The target is the UPF0179 protein DRO01_00775, or possibly one domain of it, from a Thermoproteota archaeon. Its site spans several strands, a short helical stretch and nearby loops, mixing nonpolar and charged side chains.

Target sequence: MVGAGPERVGGLGRRVVTLIPEGQAKAGYRFLFTGPAEACRRCRLRSVCVENLTEGRVYEVISAIPKKKFPCDLHGGDVVPVEVHIPPIEVAIPKRQAVVGAVLRFRPPGCPSECENRDLCEPPGLKAGDRIKIVEVLPRSLRCPKGEDLAACLVEVQGT

Starting design, an 88-residue minibinder: QYSLAQLRFAARLVVLRALGKINPEQAVSLMRKMGFSDEDIEEFERQVEEQRKYYNDPDAREFFREIMEDFLEELEEEYGFKPNEQLQ

Co-folded model of the target and the binder:
């Protein structure tokens, strides 16, 4: 087997600074951004709090920036600046396509809601049509009631 | 491939570049000292350009100017950063 290829995970990735409640400002915290609330439309800091994020994406806190706090009408308490990124997302991919470095268009399978794999086949943070790059094929086997041979993969969302 | 400290450093350097507190040559030098590849330094510049619009809002600029003062001091103390005379 040949060694690792040049397209391994480890690039700079996309990073932004945003503001979140002080109690959640810890490395590793993840949240789904569901869009700005009505109160945010009048906020002086909206451009670096909510307008710099993409609705429907999961973000993960990398670190907190200097302990400066701002009152937030939405949360009823203080928010603090944090550096976040869009983390790799675990998703089920047909094994024939599960190749590290491959870039695919995410297509939700549209299976019944009862499927035990639903959160892996249609994970939060991915949207239909997203370009995703496979960065790791996980050793976990998946059973698909429809007979698809699936692999769990970590993927990076590509582009905006 | 990159540590959390490296990624935090790069994220803060994007802010400084977008605010105009350092020039491109200073940013490249600091990114290299921190161990980033040339390919990722090019990606860094793309992120600066994309994010500049978020920091041009007057309230955002003032907020981040205050936050980044401590990081500028850290650059001088820990990395030997000396502001270029042309960054007046």
């Amino acid at each position: 087997m040949v060694g690792a290829g040049p397209e391994r995970v480890g690039g700079l990735g996309r990073r932004v600074v945003t503001l979140i409640p002080e109690g959640q400002a810890k490395a590793g915290y993840r949240f789904l951004f569901t869009g700005p609330a009505e109160a945010c439309r009048r906020c002086r800091l909206r451009s670096v709090c909510v307008e710099n994020l993409t609705e429907g994406r999961v973000y993960e806190v990398i670190s907190a920036i200097p302990k400066k706090k701002f009152p937030c009408d939405l949360h009823g308490g203080d928010v603090v600046p944090v550096e976040v990124h869009i983390p790799p997302i675990e998703v089920a991919i047909p094994k024939r396509q599960a190749v590290v470095g491959a870039v695919l268009r995410f297509r939700p399978p549209g299976c019944p809601s009862e499927c035990e794999n639903r959160d892996l086949c249609e994970p939060p943070g991915l949207k239909a049509g997203d370009r995703i790059k496979i960065v790791e094929v996980l050793p976990r086997s998946l059973r698909c009631p429809k007979g698809e041979d699936l692999a769990a993969c970590l993927v990076e969302v590509q582009g905006t | 491939q990159y540590s959390l400290a490296q990624l935090r450093f790069a994220a803060r350097l994007v802010v400084l570049r977008a605010l105009g507190k350092i020039n491109p040559e200073q940013a490249v030098s600091l990114m290299r000292k921190m161990g980033f590849s040339d390919e990722d330094i090019e990606e860094f510049e793309r992120q600066v350009e994309e994010q500049r619009k978020y920091y041009n809002d007057p309230d955002a600029r003032e907020f981040f100017r205050e936050i980044m003062e401590d990081f500028l001091e850290e650059l001088e103390e820990e990395y030997g950063f000396k502001p270029n005379e042309q960054l007046q």

All structures and binding changes here are computational predictions, not observations. Mutations are always in the binder, and each variant is compared with the parent sequence, the best design so far.

What does R46E+M68E do, given that R46 has no steady target contact and M68 only grazes target I65?

Result: Predicted affinity decreases. Neither glutamate holds a contact, and binder R12 loses its packing on target I65. A charge near that nonpolar residue may be unwelcome.

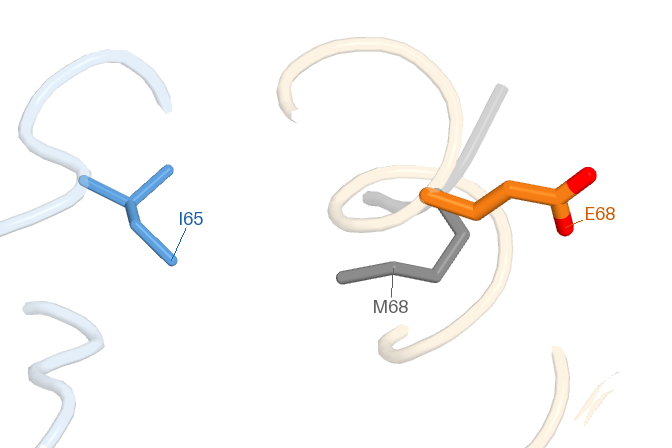
M68E near target I65, with the old side chain gray, the new one orange and target residues blue. Only one of the repeated predictions is pictured each time, with dashes for its possible hydrogen bonds; the text follows the consensus of the predictions, so the two can differ.

How does Q51M+F63Y fare? Q51 hydrogen-bonds to the target's R15 backbone, and F63 rests against target L19, L45, F70 and P81.

Result: The variant is far inferior by the score and cannot be placed confidently on the target. Methionine cannot make glutamine's hydrogen bond, and tyrosine brings a hydroxyl to a nonpolar patch; either could be responsible.

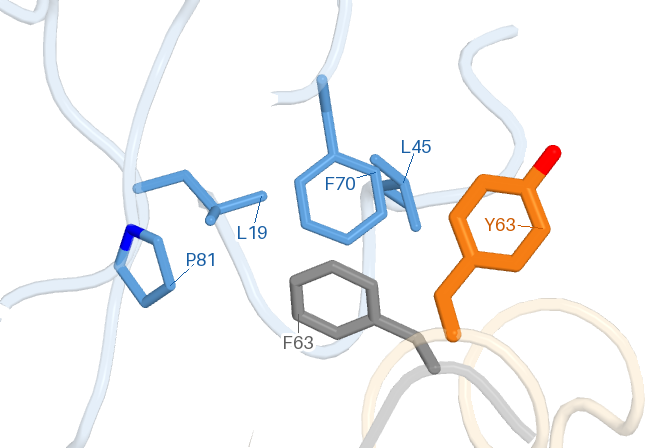
F63Y with target L19, L45, F70 and P81.

What about L7I+D59E+F64Y, where L7 lies against target R15, D59 against R44, and F64 against V17 and V48?

Result: Predicted affinity is about unchanged, so the parent sequence stays. I7 packs on target V9 and I62, E59 forms a salt bridge with R44, and Y64 keeps both valines. Lost contacts, including binder F63 with target L45, may offset the gains.

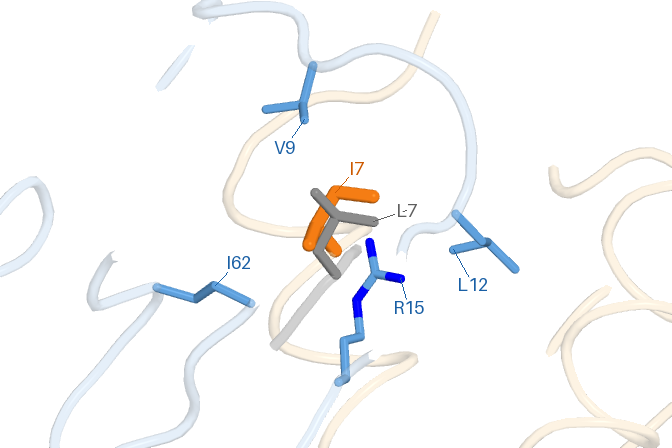
L7I with target V9, L12, R15 and I62.

D57 only brushes target R44 and S47, and E66 brushes K68. What follows from D57F+E66D?

Result: The pair is expected to hurt. F57 packs on target S47 and D66 forms a salt bridge with K68, but binder R12 loses its hydrogen bond to the target's A64 backbone. Added contacts need not improve a design.

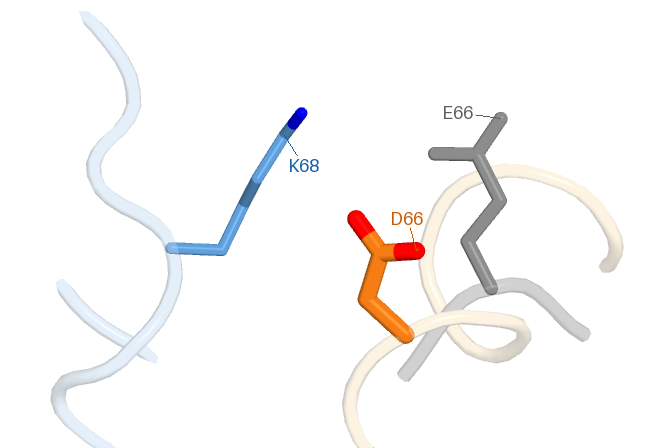
E66D with target K68.

What happens with R12H? The arginine hydrogen-bonds to the target's A64 backbone, packs on I65 and E83, and forms a salt bridge with E83.

Result: This variant is predicted to bind more weakly. H12 contacts only target E83, through packing and a hydrogen bond. Shorter and mostly neutral, histidine probably lacks the reach and charge needed here.

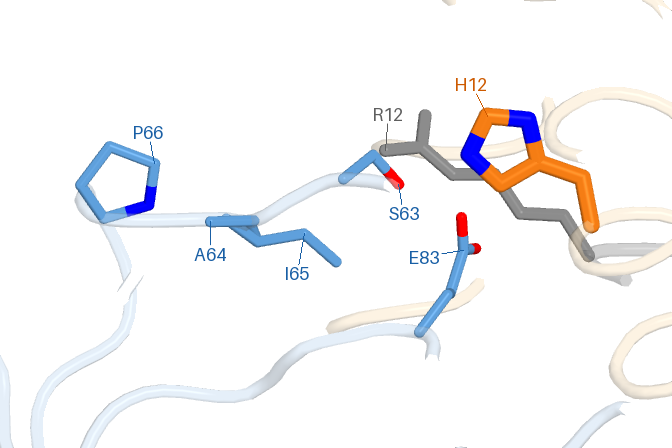
R12H with target S63, A64, I65, P66 and E83.

How does D59S+F63Q compare, with D59 starting against target R44 and F63 on the patch around L19 and F70?

Result: It is far inferior by the score, with no reliable bound arrangement. Replacing an aromatic ring with a polar amide on that patch is a plausible cause, though D59S may contribute.

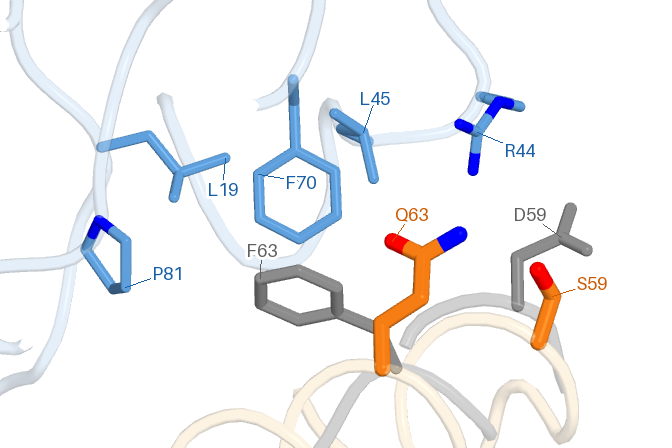
F63Q and D59S with target L19, R44, L45, F70 and P81.

What does E50Q+D59W do, when E50 forms a salt bridge with target R14 and D59 touches R44?

Result: The score hardly moves, and the parent sequence is kept. Q50 only grazes target R14, while W59 packs on L45 and V48 as binder F63 loses L45 and P81. The tryptophan may simply trade one set of contacts for another.

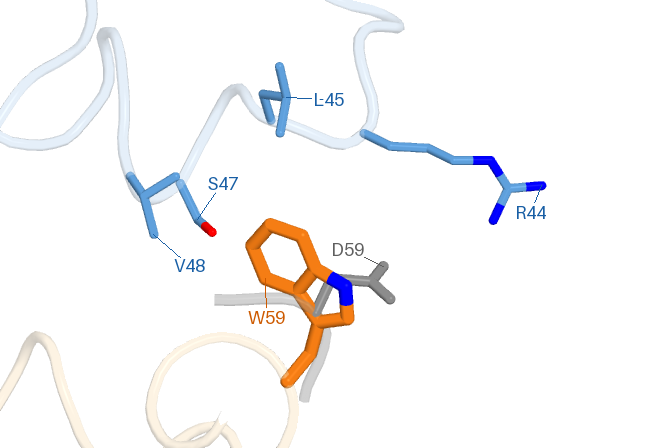
D59W with target R44, L45, S47 and V48.

Binder R8 lies against target S63, and E76 has no lasting contact. What comes of R8K+E76K?

Result: Predicted affinity increases, and both mutations enter the parent sequence. K8 still packs on target S63 and K76 makes no steady contact, so the contacts do not explain the gain.

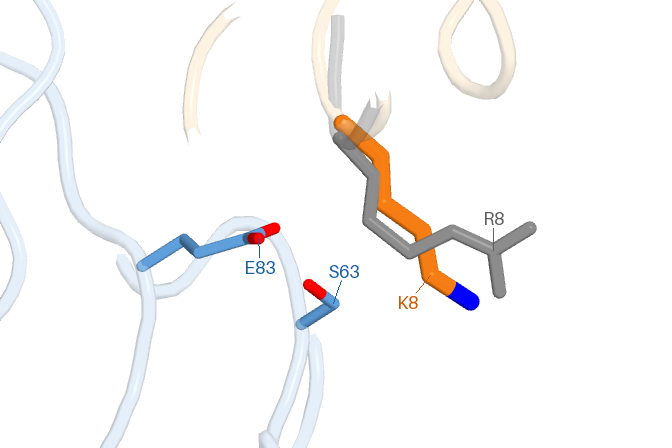
R8K with target S63 and E83.

What if E50, the salt-bridge partner of target R14, undergoes E50L?

Result: The mutation is expected to hurt. L50 scarcely reaches target R14, and binder Y54 loses its backbone hydrogen bond to target S47. A polar side chain may suit this spot better, though charge seems dispensable given the neutral outcome of E50Q+D59W.

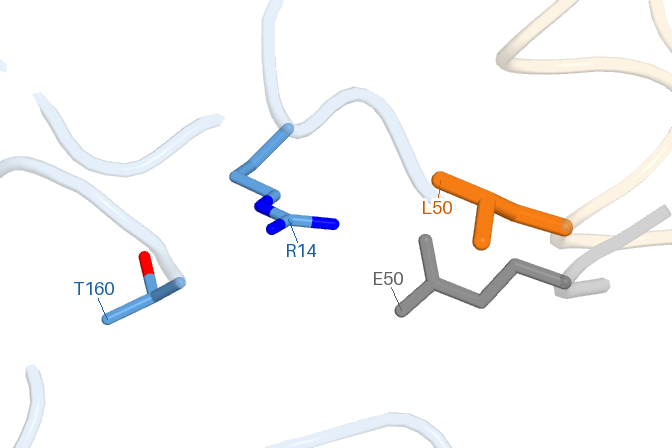
E50L with target R14 and T160.

How does Y2L+A11W fare, where Y2 covers target G11 and L12, and A11 sits against R15 and E83?

Result: Weaker binding is predicted. L2 keeps target L12 and makes a backbone hydrogen bond to target R8; W11 packs on L12 and R15 and hydrogen-bonds to the L12 backbone. Binder L4 and L7 lose contacts, perhaps displaced by the bulky tryptophan.

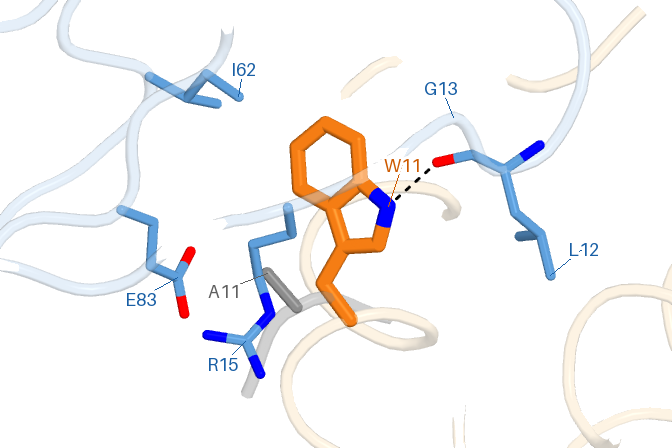
A11W with target L12, G13, R15, I62 and E83.

What about D40E+F63N, with D40 resting on target L12 and F63 on L19, L45, K68 and F70?

Result: Predicted affinity decreases sharply. E40 keeps target L12, but N63 retains only L45 and F70. All three variants replacing F63 fare much worse, suggesting that the patch wants a nonpolar ring, though each carries a second mutation.

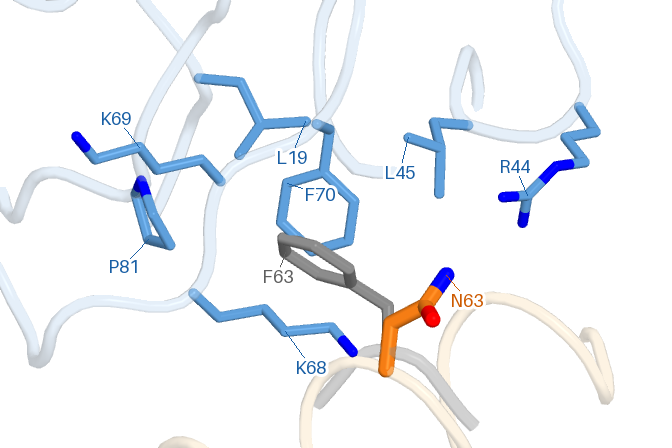
F63N with target L19, L45, K68, F70 and P81.

Y54 packs on target N52 and makes a backbone hydrogen bond to S47. What does Y54I change?

Result: The variant is superior by the score and becomes the parent sequence. I54 only grazes target V48, but binder D57 gains a hydrogen bond to target S47, and F63 gains packing on target V17 and V48. The smaller side chain may let its neighbors settle, although similar gains appear in inferior variants too.

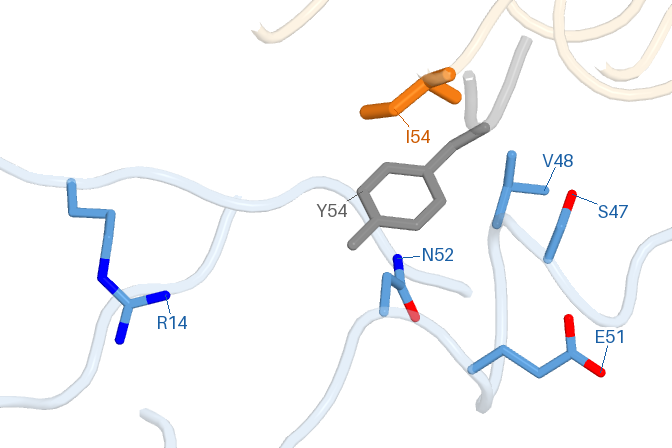
Y54I with target R14, S47, V48, E51 and N52.

What is the effect of V28A, at a second-helix position with no steady target contact?

Result: It is predicted to bind more weakly. A28 makes no contact either, while binder Y2 loses target G11 and binder E66 loses target F70. The valine may support the binder's own fold.

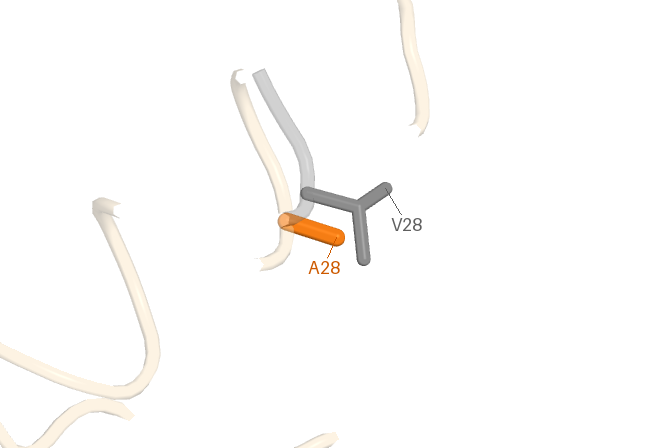
V28A, with no target residue close enough to draw.

How does K8R+Q47N+A60T compare? K8 lightly touches target R15, S63 and E83, Q47 hydrogen-bonds to the G13 backbone, and A60 brushes S47 and V48.

Result: The trio is expected to hurt greatly, and its placement on the target is uncertain. Asparagine may be too short for the loop, or threonine may crowd target V48, but the effects cannot be separated.

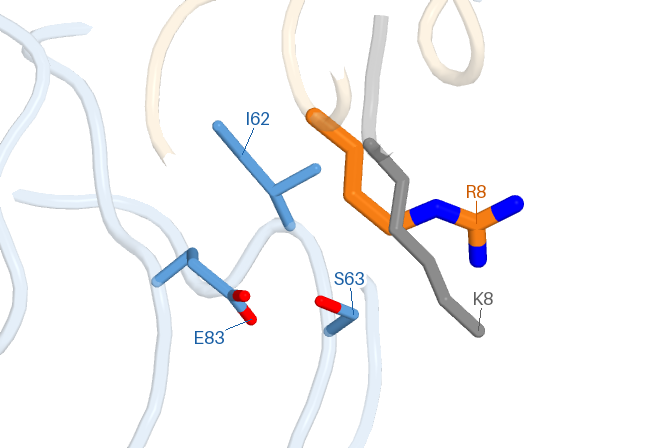
K8R with target I62, S63 and E83.

What follows from Q1N+F44N+Q47E, where Q1 grazes target R8, F44 grazes L12, and Q47 hydrogen-bonds to the G13 backbone?

Result: Tighter binding is predicted, and all three carry forward. N44 packs on target L12 and hydrogen-bonds to R15, while N1 and E47 hold no steady contact here. Binder L4 and L7 gain packing on target I62. Polar and acidic groups plausibly suit the arginine-rich loop, but no mutation can take sole credit.

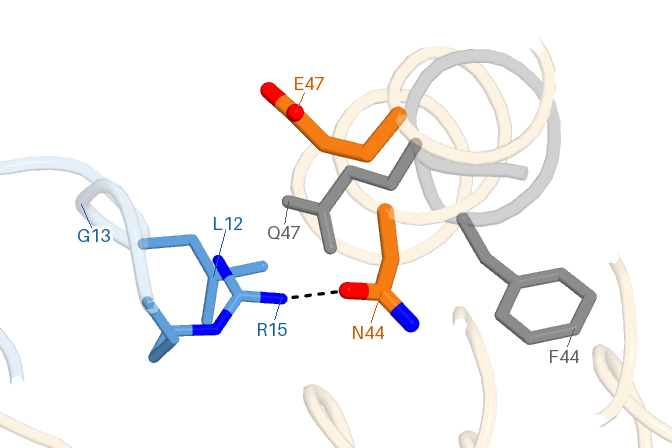
Q47E and F44N with target L12, G13 and R15.

S37 has no steady contact, and M68 sits at the fringe of target I65 and E83. What does S37I+M68R do?

Result: Predicted affinity decreases greatly. Neither new residue holds a contact, and binder D40 loses a salt bridge with target R8. Both variants with a charge at 68 are inferior, hinting at a nonpolar preference, though neither isolates it.

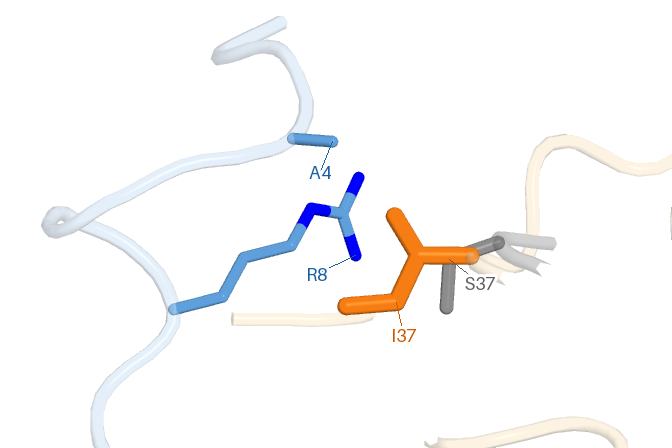
S37I with target A4 and R8.

What about Y2H+K33A, with Y2 lying on target L12 and K33 making no lasting contact?

Result: The pair is expected to help and joins the parent sequence. H2 packs on target G11 and L12, while A33 remains out of contact. Binder L7 and E43 also gain packing on that loop, which may fit the smaller ring better, though K33A could contribute.

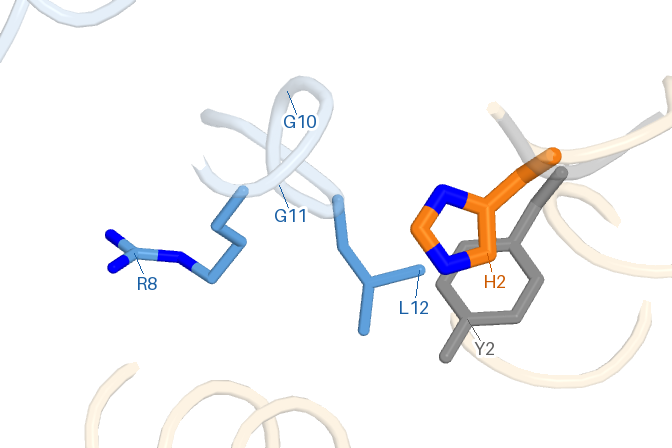
Y2H with target R8, G10, G11 and L12.

How does A10V+E47L+E50G fare? A10 touches target L12 and E50 grazes R14, while E47 now forms a salt bridge with R14 and hydrogen-bonds to the R15 backbone.

Result: It is far inferior by the score. V10 packs on target L12 and R15, L47 merely packs on R15, and G50 makes no steady contact. Losing E47's polar bonds probably matters, and glycine may also loosen the helix.

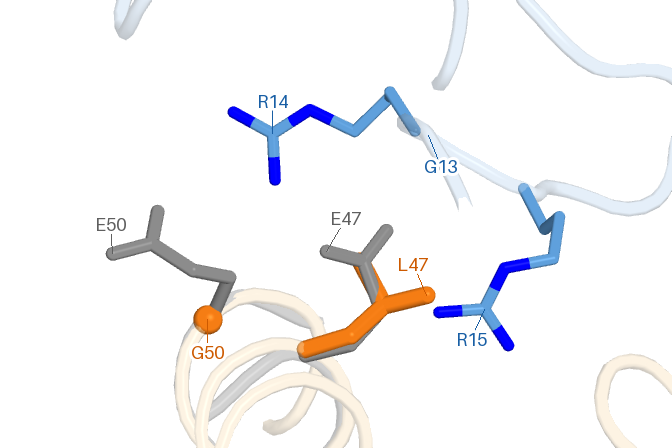
E47L and E50G with target G13, R14 and R15.

The best design overall carries Q1N+Y2H+R8K+K33A+F44N+Q47E+Y54I+E76K. It is far superior to the start by the score, and its interface is predicted with confidence.

Final sequence: NHSLAQLKFAARLVVLRALGKINPEQAVSLMRAMGFSDEDIEENEREVEEQRKIYNDPDAREFFREIMEDFLEELKEEYGFKPNEQLQ

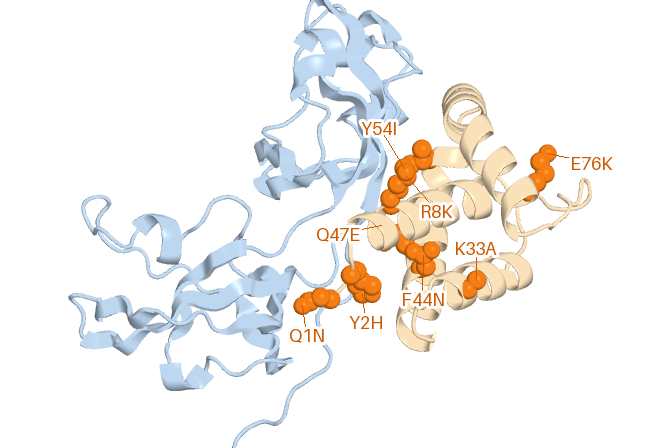
The final complex, with the target pale blue, the binder pale orange and side chains that differ from the start as orange spheres.

For this target, the predictions favor nonpolar packing bordered by polar bonds. Binder F63, F64 and I67 together cover target V17, L19, V48, I65, F70 and P81, with phenylalanine preferred at 63. Binder L4 and L7 cover target I62, and H2, L7, A10 and F36 surround target L12. A long, positive side chain at binder position 12 suits target E83, while polar or acidic residues at binder 44, 47 and 51 suit target R14, R15 and the adjoining backbone. Isoleucine is favored over tyrosine at binder 54, and 59 appears tolerant of glutamate or tryptophan.

The predictions argue against histidine at binder position 12, alanine at 28 and leucine at 50. Less certainly, because the evidence comes from combined mutations, they also disfavor polar groups at 63, charge at 68, bulk at 11, and a shortened or nonpolar side chain at 47.